Substitutions in a minibinder against a tRNA methyltransferase

The target is tRNA (guanine-N(1)-)-methyltransferase from the Terrabacteria group.

Target sequence: MILLKFNINKIGKDLILLDILRIITIFPNLFDSFSNIGVVGKAIQSKKVSLSVHDLRNFGVGKHMSVDDTQYGGGPGMVMRPEPFYDTVEFLKKFHNEKPYVILTGPKGNTLNSKKINQLGKKKCIYILCGRYEGVDQRVQDLVVDEEISIGSYILSGGEIPAMVIADSLIRKIPNVLGSSESTLNETFSENILGKKKEPVYTKPRIFKGLAVPEVLLEGNHKKIDDWRKKMRK

Starting binder: MSELEELIERFERIFDQLFSTEDGEVARYDKNGRILPPGPSFKNASSEQRSEFLEAALAYLERKGYSDEEAEEFKRRFKER

This is the structural model for those sequences.
Amino acid sequence: MILLKFNINKIGKDLILLDILRIITIFPNLFDSFSNIGVVGKAIQSKKVSLSVHDLRNFGVGKHMSVDDTQYGGGPGMVMRPEPFYDTVEFLKKFHNEKPYVILTGPKGNTLNSKKINQLGKKKCIYILCGRYEGVDQRVQDLVVDEEISIGSYILSGGEIPAMVIADSLIRKIPNVLGSSESTLNETFSENILGKKKEPVYTKPRIFKGLAVPEVLLEGNHKKIDDWRKKMRK
Amino acid sequence: MSELEELIERFERIFDQLFSTEDGEVARYDKNGRILPPGPSFKNASSEQRSEFLEAALAYLERKGYSDEEAEEFKRRFKER
């Protein structure tokens, strides 16, 4: 009884509730391999998450289904128009009851980390808007976007790679996607190891290029192994 | 291809993006990166699912200024699919 209460508190604190994930992009085919391969592909196929990728151009403006135009006030390049994003989000949300949490990927956003991933994972429904060109019309951010998220302090050609980072990091934490909830307990930056880097790991062979596996890992003494691991975490 | 037929195909693509993976298959794309026309998943959609989608599509058409005649023809053609 006490162990069940303790485990429930741990599980509830790290519980990922994500059920619906929608990606809105002008390059939907970039996600083909991402959605079919590995952990993400298995999660989708086993219906642990409903992932769909939507072509922003299907809600483009005018005869040419335009998604971009020149900046008011002058300036370089093109800016993504607000109508395609607004129309896509309003259309898609009619097909579920959950209120979407709408993310824009962009360099000015809050930096993604383990803590942010745990916060986002408590959302049942997430839409990710992928920006291109010089950015997205500010009215999308004002009217549609709940949070802008960055994957680091650098500029990318578009928001699709950041969207994959967000999706992958969330989906891998869904229960039973990795095969064991224990797989994430001591991972790098987890709360269980106080946000530290995971200890060094070794596998066969025992000696490689004159470098041996630390003997403590070969002796089978669990207490000594745990003490060594705690010491090696940075 | 008429403007109406292109519009219907566009909404069939949106339907497939939204529902096509119900049996676990991945949406297919043409050489321009657009979702291919609906396959077995669109065909397998329930009457209710198709009706709900149609209502959303008609609401979009109204908001974007399509005429009543265009909307009724879309509705008729969509139901035949």

All structures here are predicted, and every outcome is computed from them rather than measured.

The first step, F53I/K64L, is expected to hurt binding. In the starting design, the binder's F53, on helix 2, packs against target F91 and F95, while its K64 forms a salt bridge with target D87. Isoleucine lacks the ring and leucine the charge, so either could be responsible. The variant cannot be placed reliably on the target, and the starting design remains the template, the best design so far on which each step builds.

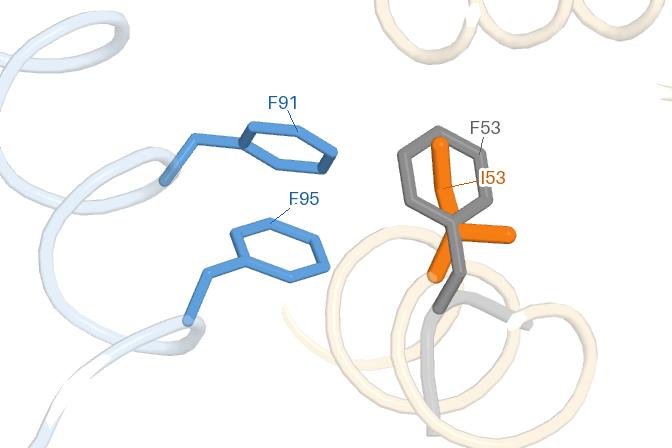
F53I near target F91 and F95, with the old side chain gray, the new one orange and target residues blue. These views use one predicted model apiece and draw its polar contacts as dashes; the discussion ignores those that don't recur across predictions.

V26L/F53D/R63N is also expected to hurt. The binder's loop residue V26 only grazes target N36, but F53D puts a charge against two aromatic rings, and R63N removes a helix 2 salt bridge to target D87. Both are plausible costs, though no dependable pose emerges to check them.

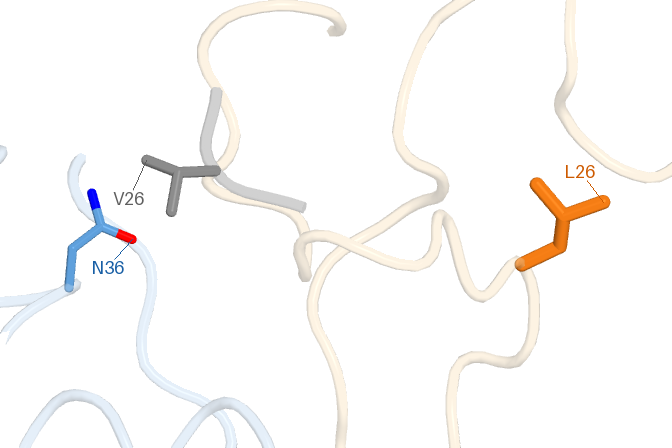
V26L laid onto the earlier design's pose, near target N36.

With F11L/A56R, predicted binding again suffers. The binder's F11, on helix 1, lies against target F91, and its A56, on helix 2, against F91 and F95. The binding mode becomes uncertain, perhaps because leucine covers less surface or because a long, charged arginine fits poorly where alanine sat.

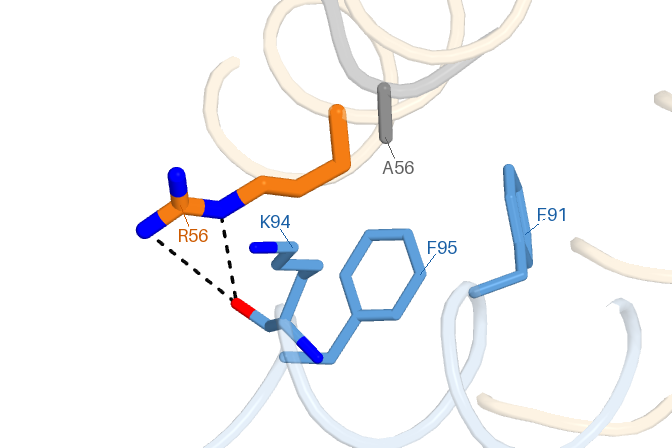
A56R with target F91, K94 and F95.

Q17E/L18I, on helix 1, is expected to help. The binder's Q17 simply rested against target H54; in a shifted pose, E17 keeps that contact and hydrogen bonds to N58 and the backbone of D55. Binder L18 touched target H54 and F95, whereas I18 meets the wholly nonpolar F91, L92 and F95. Binder Y60 also gains F91. Each side chain seems better matched to its surroundings, though their contributions cannot be separated. This becomes the template.

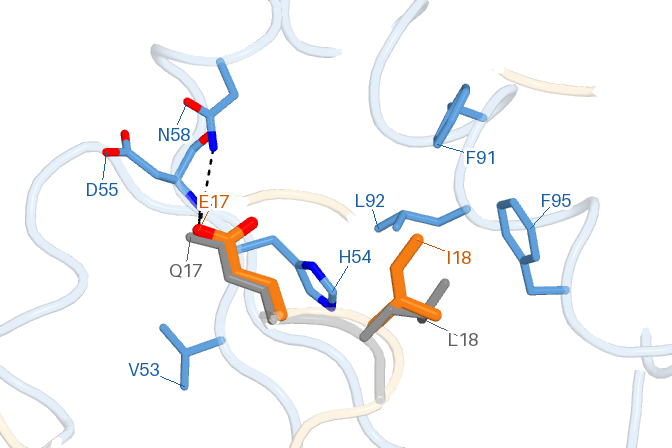
Q17E/L18I with target V53, H54, D55, N58, F91, L92 and F95.

E17K/G33A is expected to hurt badly. The binder's G33 is a loop residue without a steady target contact, while lysine at 17 cannot accept hydrogen bonds as glutamate does. With no trustworthy pose, the charge reversal is the likelier cause, although replacing glycine could also strain the loop.

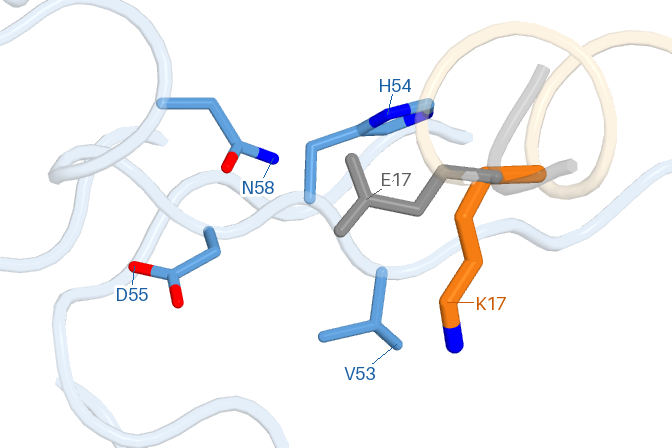
E17K with target V53, H54, D55 and N58.

A large predicted loss follows from E52W/F53I, on helix 2. The binder's E52 only brushed target K94 and F95; W52 packs on F95, and I53 still reaches F91 and F95. However, the pose moves. Binder R10 loses target N58 and binder Y60 loses F91, while new contacts form elsewhere, including binder F11 with target F59. Touching the same residues evidently need not mean fitting equally well.

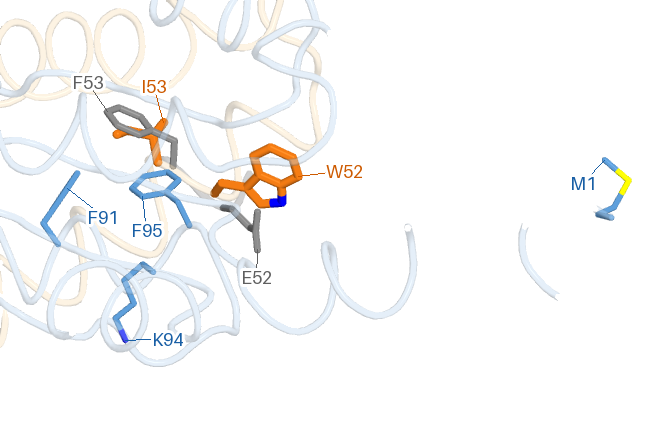
E52W/F53I with target M1, F91, K94 and F95.

R28K/A56V is expected to help. In the binder's loop, K28 lies against target D32, a suitable neighbor for a positive charge, where R28 had no steady partner. V56 keeps alanine's contacts with target F91 and F95 and adds K94, suggesting room for a modest nonpolar enlargement. As the pose adjusts, binder E17 hydrogen bonds to target H54, T21 meets S52 and V26 meets S35, although binder R63 loses its salt bridge. Both substitutions enter the template.

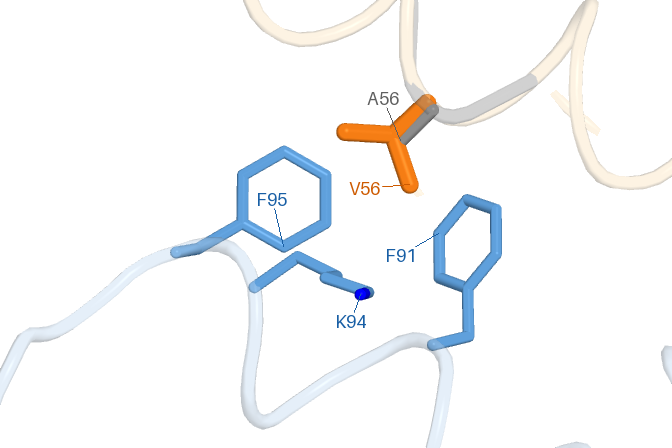
A56V with target F91, K94 and F95.

For E22D/F53L, the expected harm is large, and no convincing pose remains. The binder's E22, on helix 1, hydrogen bonds to target K47 through its backbone, which aspartate could also do. Suspicion therefore falls on position 53, where leucine cannot offer target F91 and F95 a flat aromatic face.

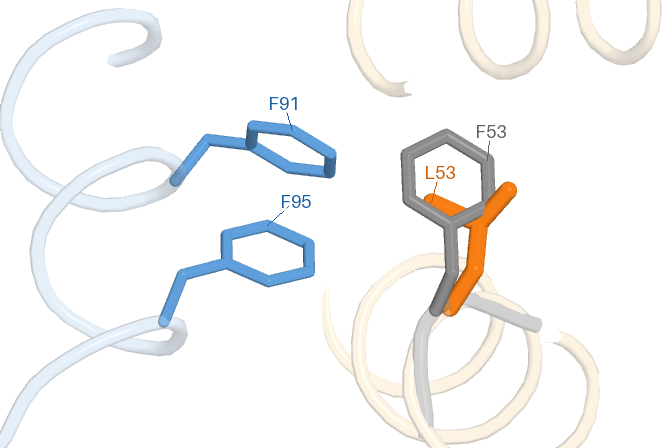
F53L with target F91 and F95.

Y29W/Y60M should likewise hurt considerably. The template's loop residue Y29 packs on target P28 and N29 and makes hydrogen bonds involving backbone atoms with D32 and V53. The bulkier W29 lies instead against target D19 and I20 in an altered pose. Binder R63 regains its salt bridge, but T21 loses target S50 and S52, and R10 loses a hydrogen bond to N58. Since M60, on helix 2, retains tyrosine's partners, target F59, D87 and F91, the displaced loop is the more apparent problem.

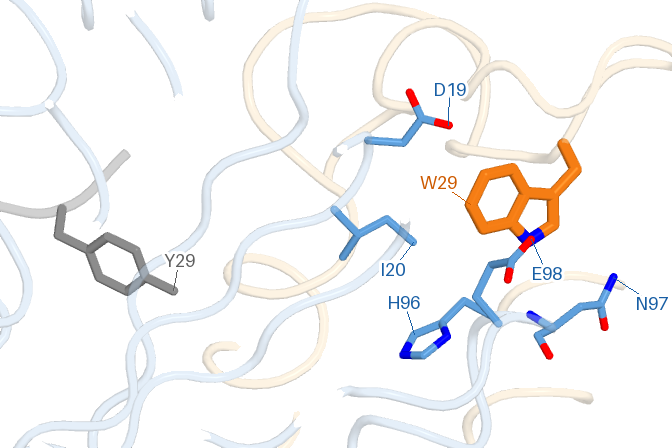
Y29W with the old binder laid onto the new pose, showing target D19, I20, H96, N97 and E98.

V26F/F53N is expected to hurt severely. In this template, binder V26 nestles among target S35, I44, L51 and V53, where a phenyl ring may be too large. Asparagine at binder position 53 brings a polar group to a hydrophobic patch. Either could explain why the model finds no reliable placement.

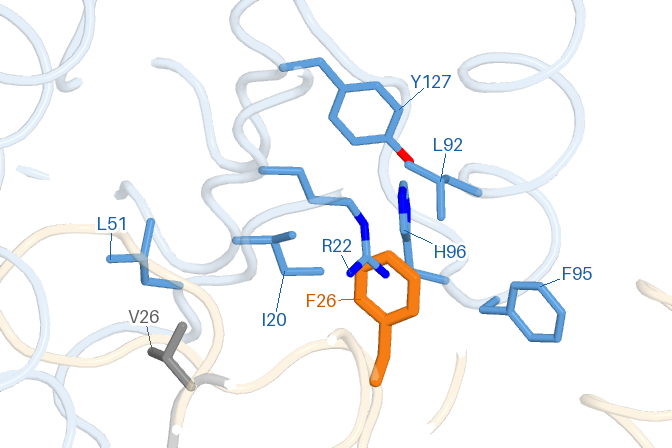
V26F laid onto the earlier design's pose, showing target I20, R22, L51, L92, F95, H96 and Y127.

Predicted binding weakens with E17G/E22A. The binder's G17 only skims target S52 and H54, giving up glutamate's hydrogen bonds, and glycine also tends to destabilize helices. Binder A22 grazes target S50 and lacks the backbone bond to K47. The loop seems to loosen too, as binder V26 loses target L51 and V53.

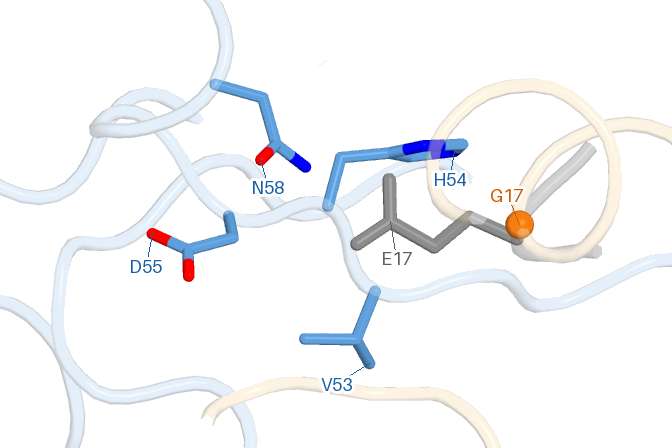
E17G with target V53, H54, D55 and N58.

E3T/I18K is expected to do substantial harm. The binder's E3, early in helix 1, hardly reaches target K63, whereas I18 packs against L92 and F95. The variant has no well-defined pose, most plausibly because burying lysine's charge among those nonpolar residues is costly.

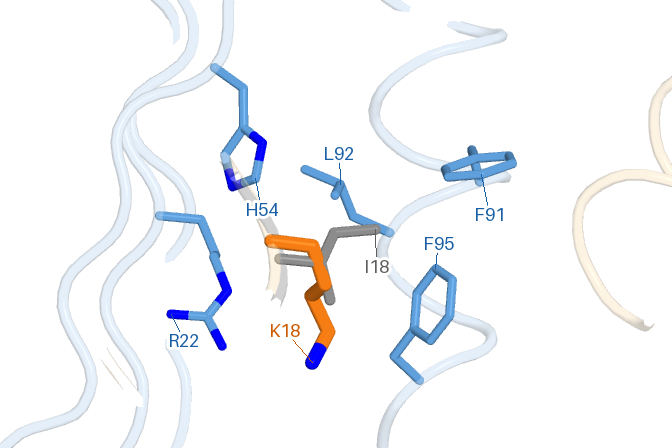
I18K with target R22, H54, F91, L92 and F95.

The loop substitutions V26Q/Y29K are expected to hurt. Neither new side chain holds a steady target contact, so valine's hydrophobic packing and tyrosine's packing and hydrogen bonds all disappear. The pose shifts, and binder T21 and K28 lose contacts too. This suggests that the original pair helps seat the surrounding segment.

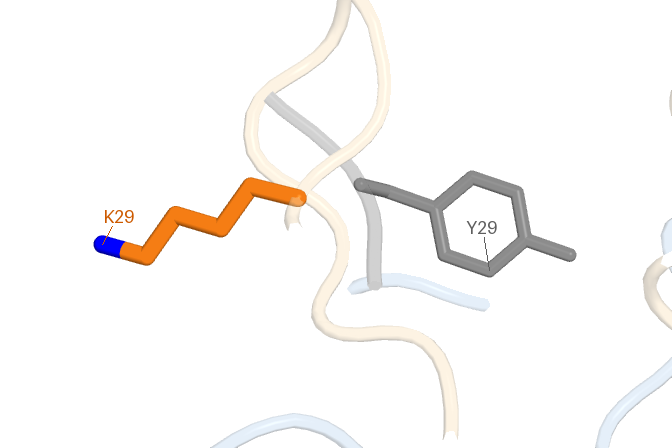
Y29K with the old binder laid onto the new pose, with no target residue close enough to draw.

D16A/T21P/E22D, all on helix 1, is expected to help. Binder position 16 has no steady contact before or after. P21 packs on target S50 and S52, giving up threonine's hydrogen bond to S50, and binder D22 preserves the backbone bond to K47. These contacts do not clearly explain the gain; alanine may favor the helix, or proline may stiffen its end. All three are carried forward, and the tolerance of D22 here points further toward F53L in the earlier loss.

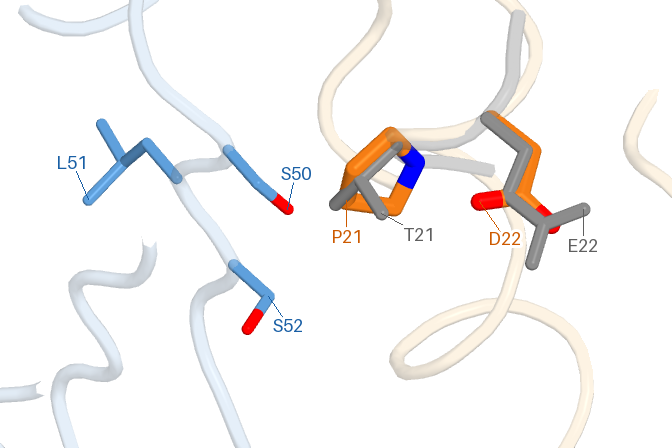
T21P/E22D with target S50, L51 and S52.

S41K/E52L is expected to hurt. Binder loop position 41 has no steady target contact with either side chain, and L52 packs on target F95 as glutamate did. Elsewhere, binder E17 loses its hydrogen bond to target H54 and V26 loses V53. The local contacts leave these changes unexplained, and the template stands.

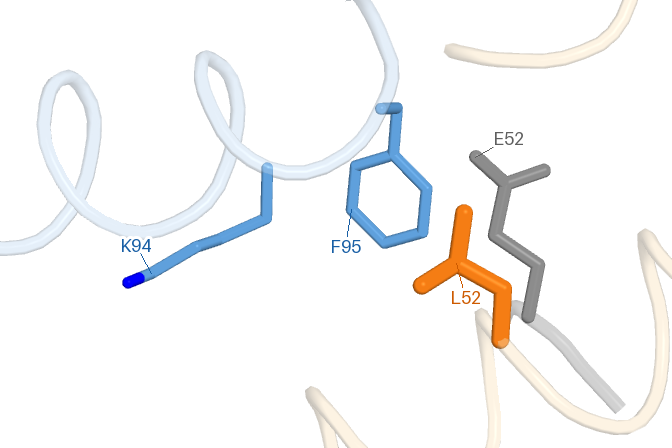
E52L with target K94 and F95.

The best design overall carries D16A/Q17E/L18I/T21P/E22D/R28K/A56V. It has a confidently modelled interface and is predicted to bind far better than the starting design.

Final binder: MSELEELIERFERIFAEIFSPDDGEVAKYDKNGRILPPGPSFKNASSEQRSEFLEVALAYLERKGYSDEEAEEFKRRFKER

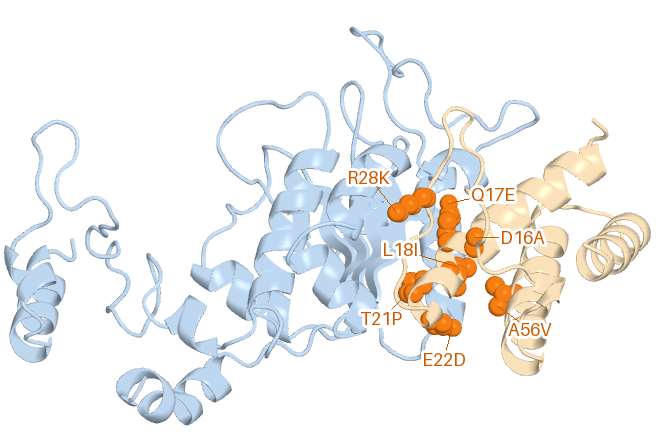
The final complex, with the target pale blue, the binder pale orange and side chains that differ from the start as orange spheres.

The predictions favor a binder that covers the target's hydrophobic F59, F91, L92 and F95 with well-fitted nonpolar side chains: F11, I14, I18, F19, F53, V56 and Y60. Every variant replacing binder F53 fares worse, although each includes other substitutions. Beside this patch, target H54, D55 and N58 suit a hydrogen-bond acceptor at binder position 17, with binder R10 and R13 also bonding to N58 and binder K64 pairing with target D87.

The binder's P21 and D22 meet target S50, S52 and K47. In the loop, the models favor a compact hydrophobic residue at 26 against target I44, L51 and V53, lysine at 28 beside target D32, and tyrosine at 29 against target P28 and N29. They argue against charges at binder positions 18, 53 and 56, lysine or glycine at 17, larger or polar replacements at 26, tryptophan or lysine at 29, and hydrophobic replacements for E52. Because the substitutions come in groups, each of these preferences remains an inference.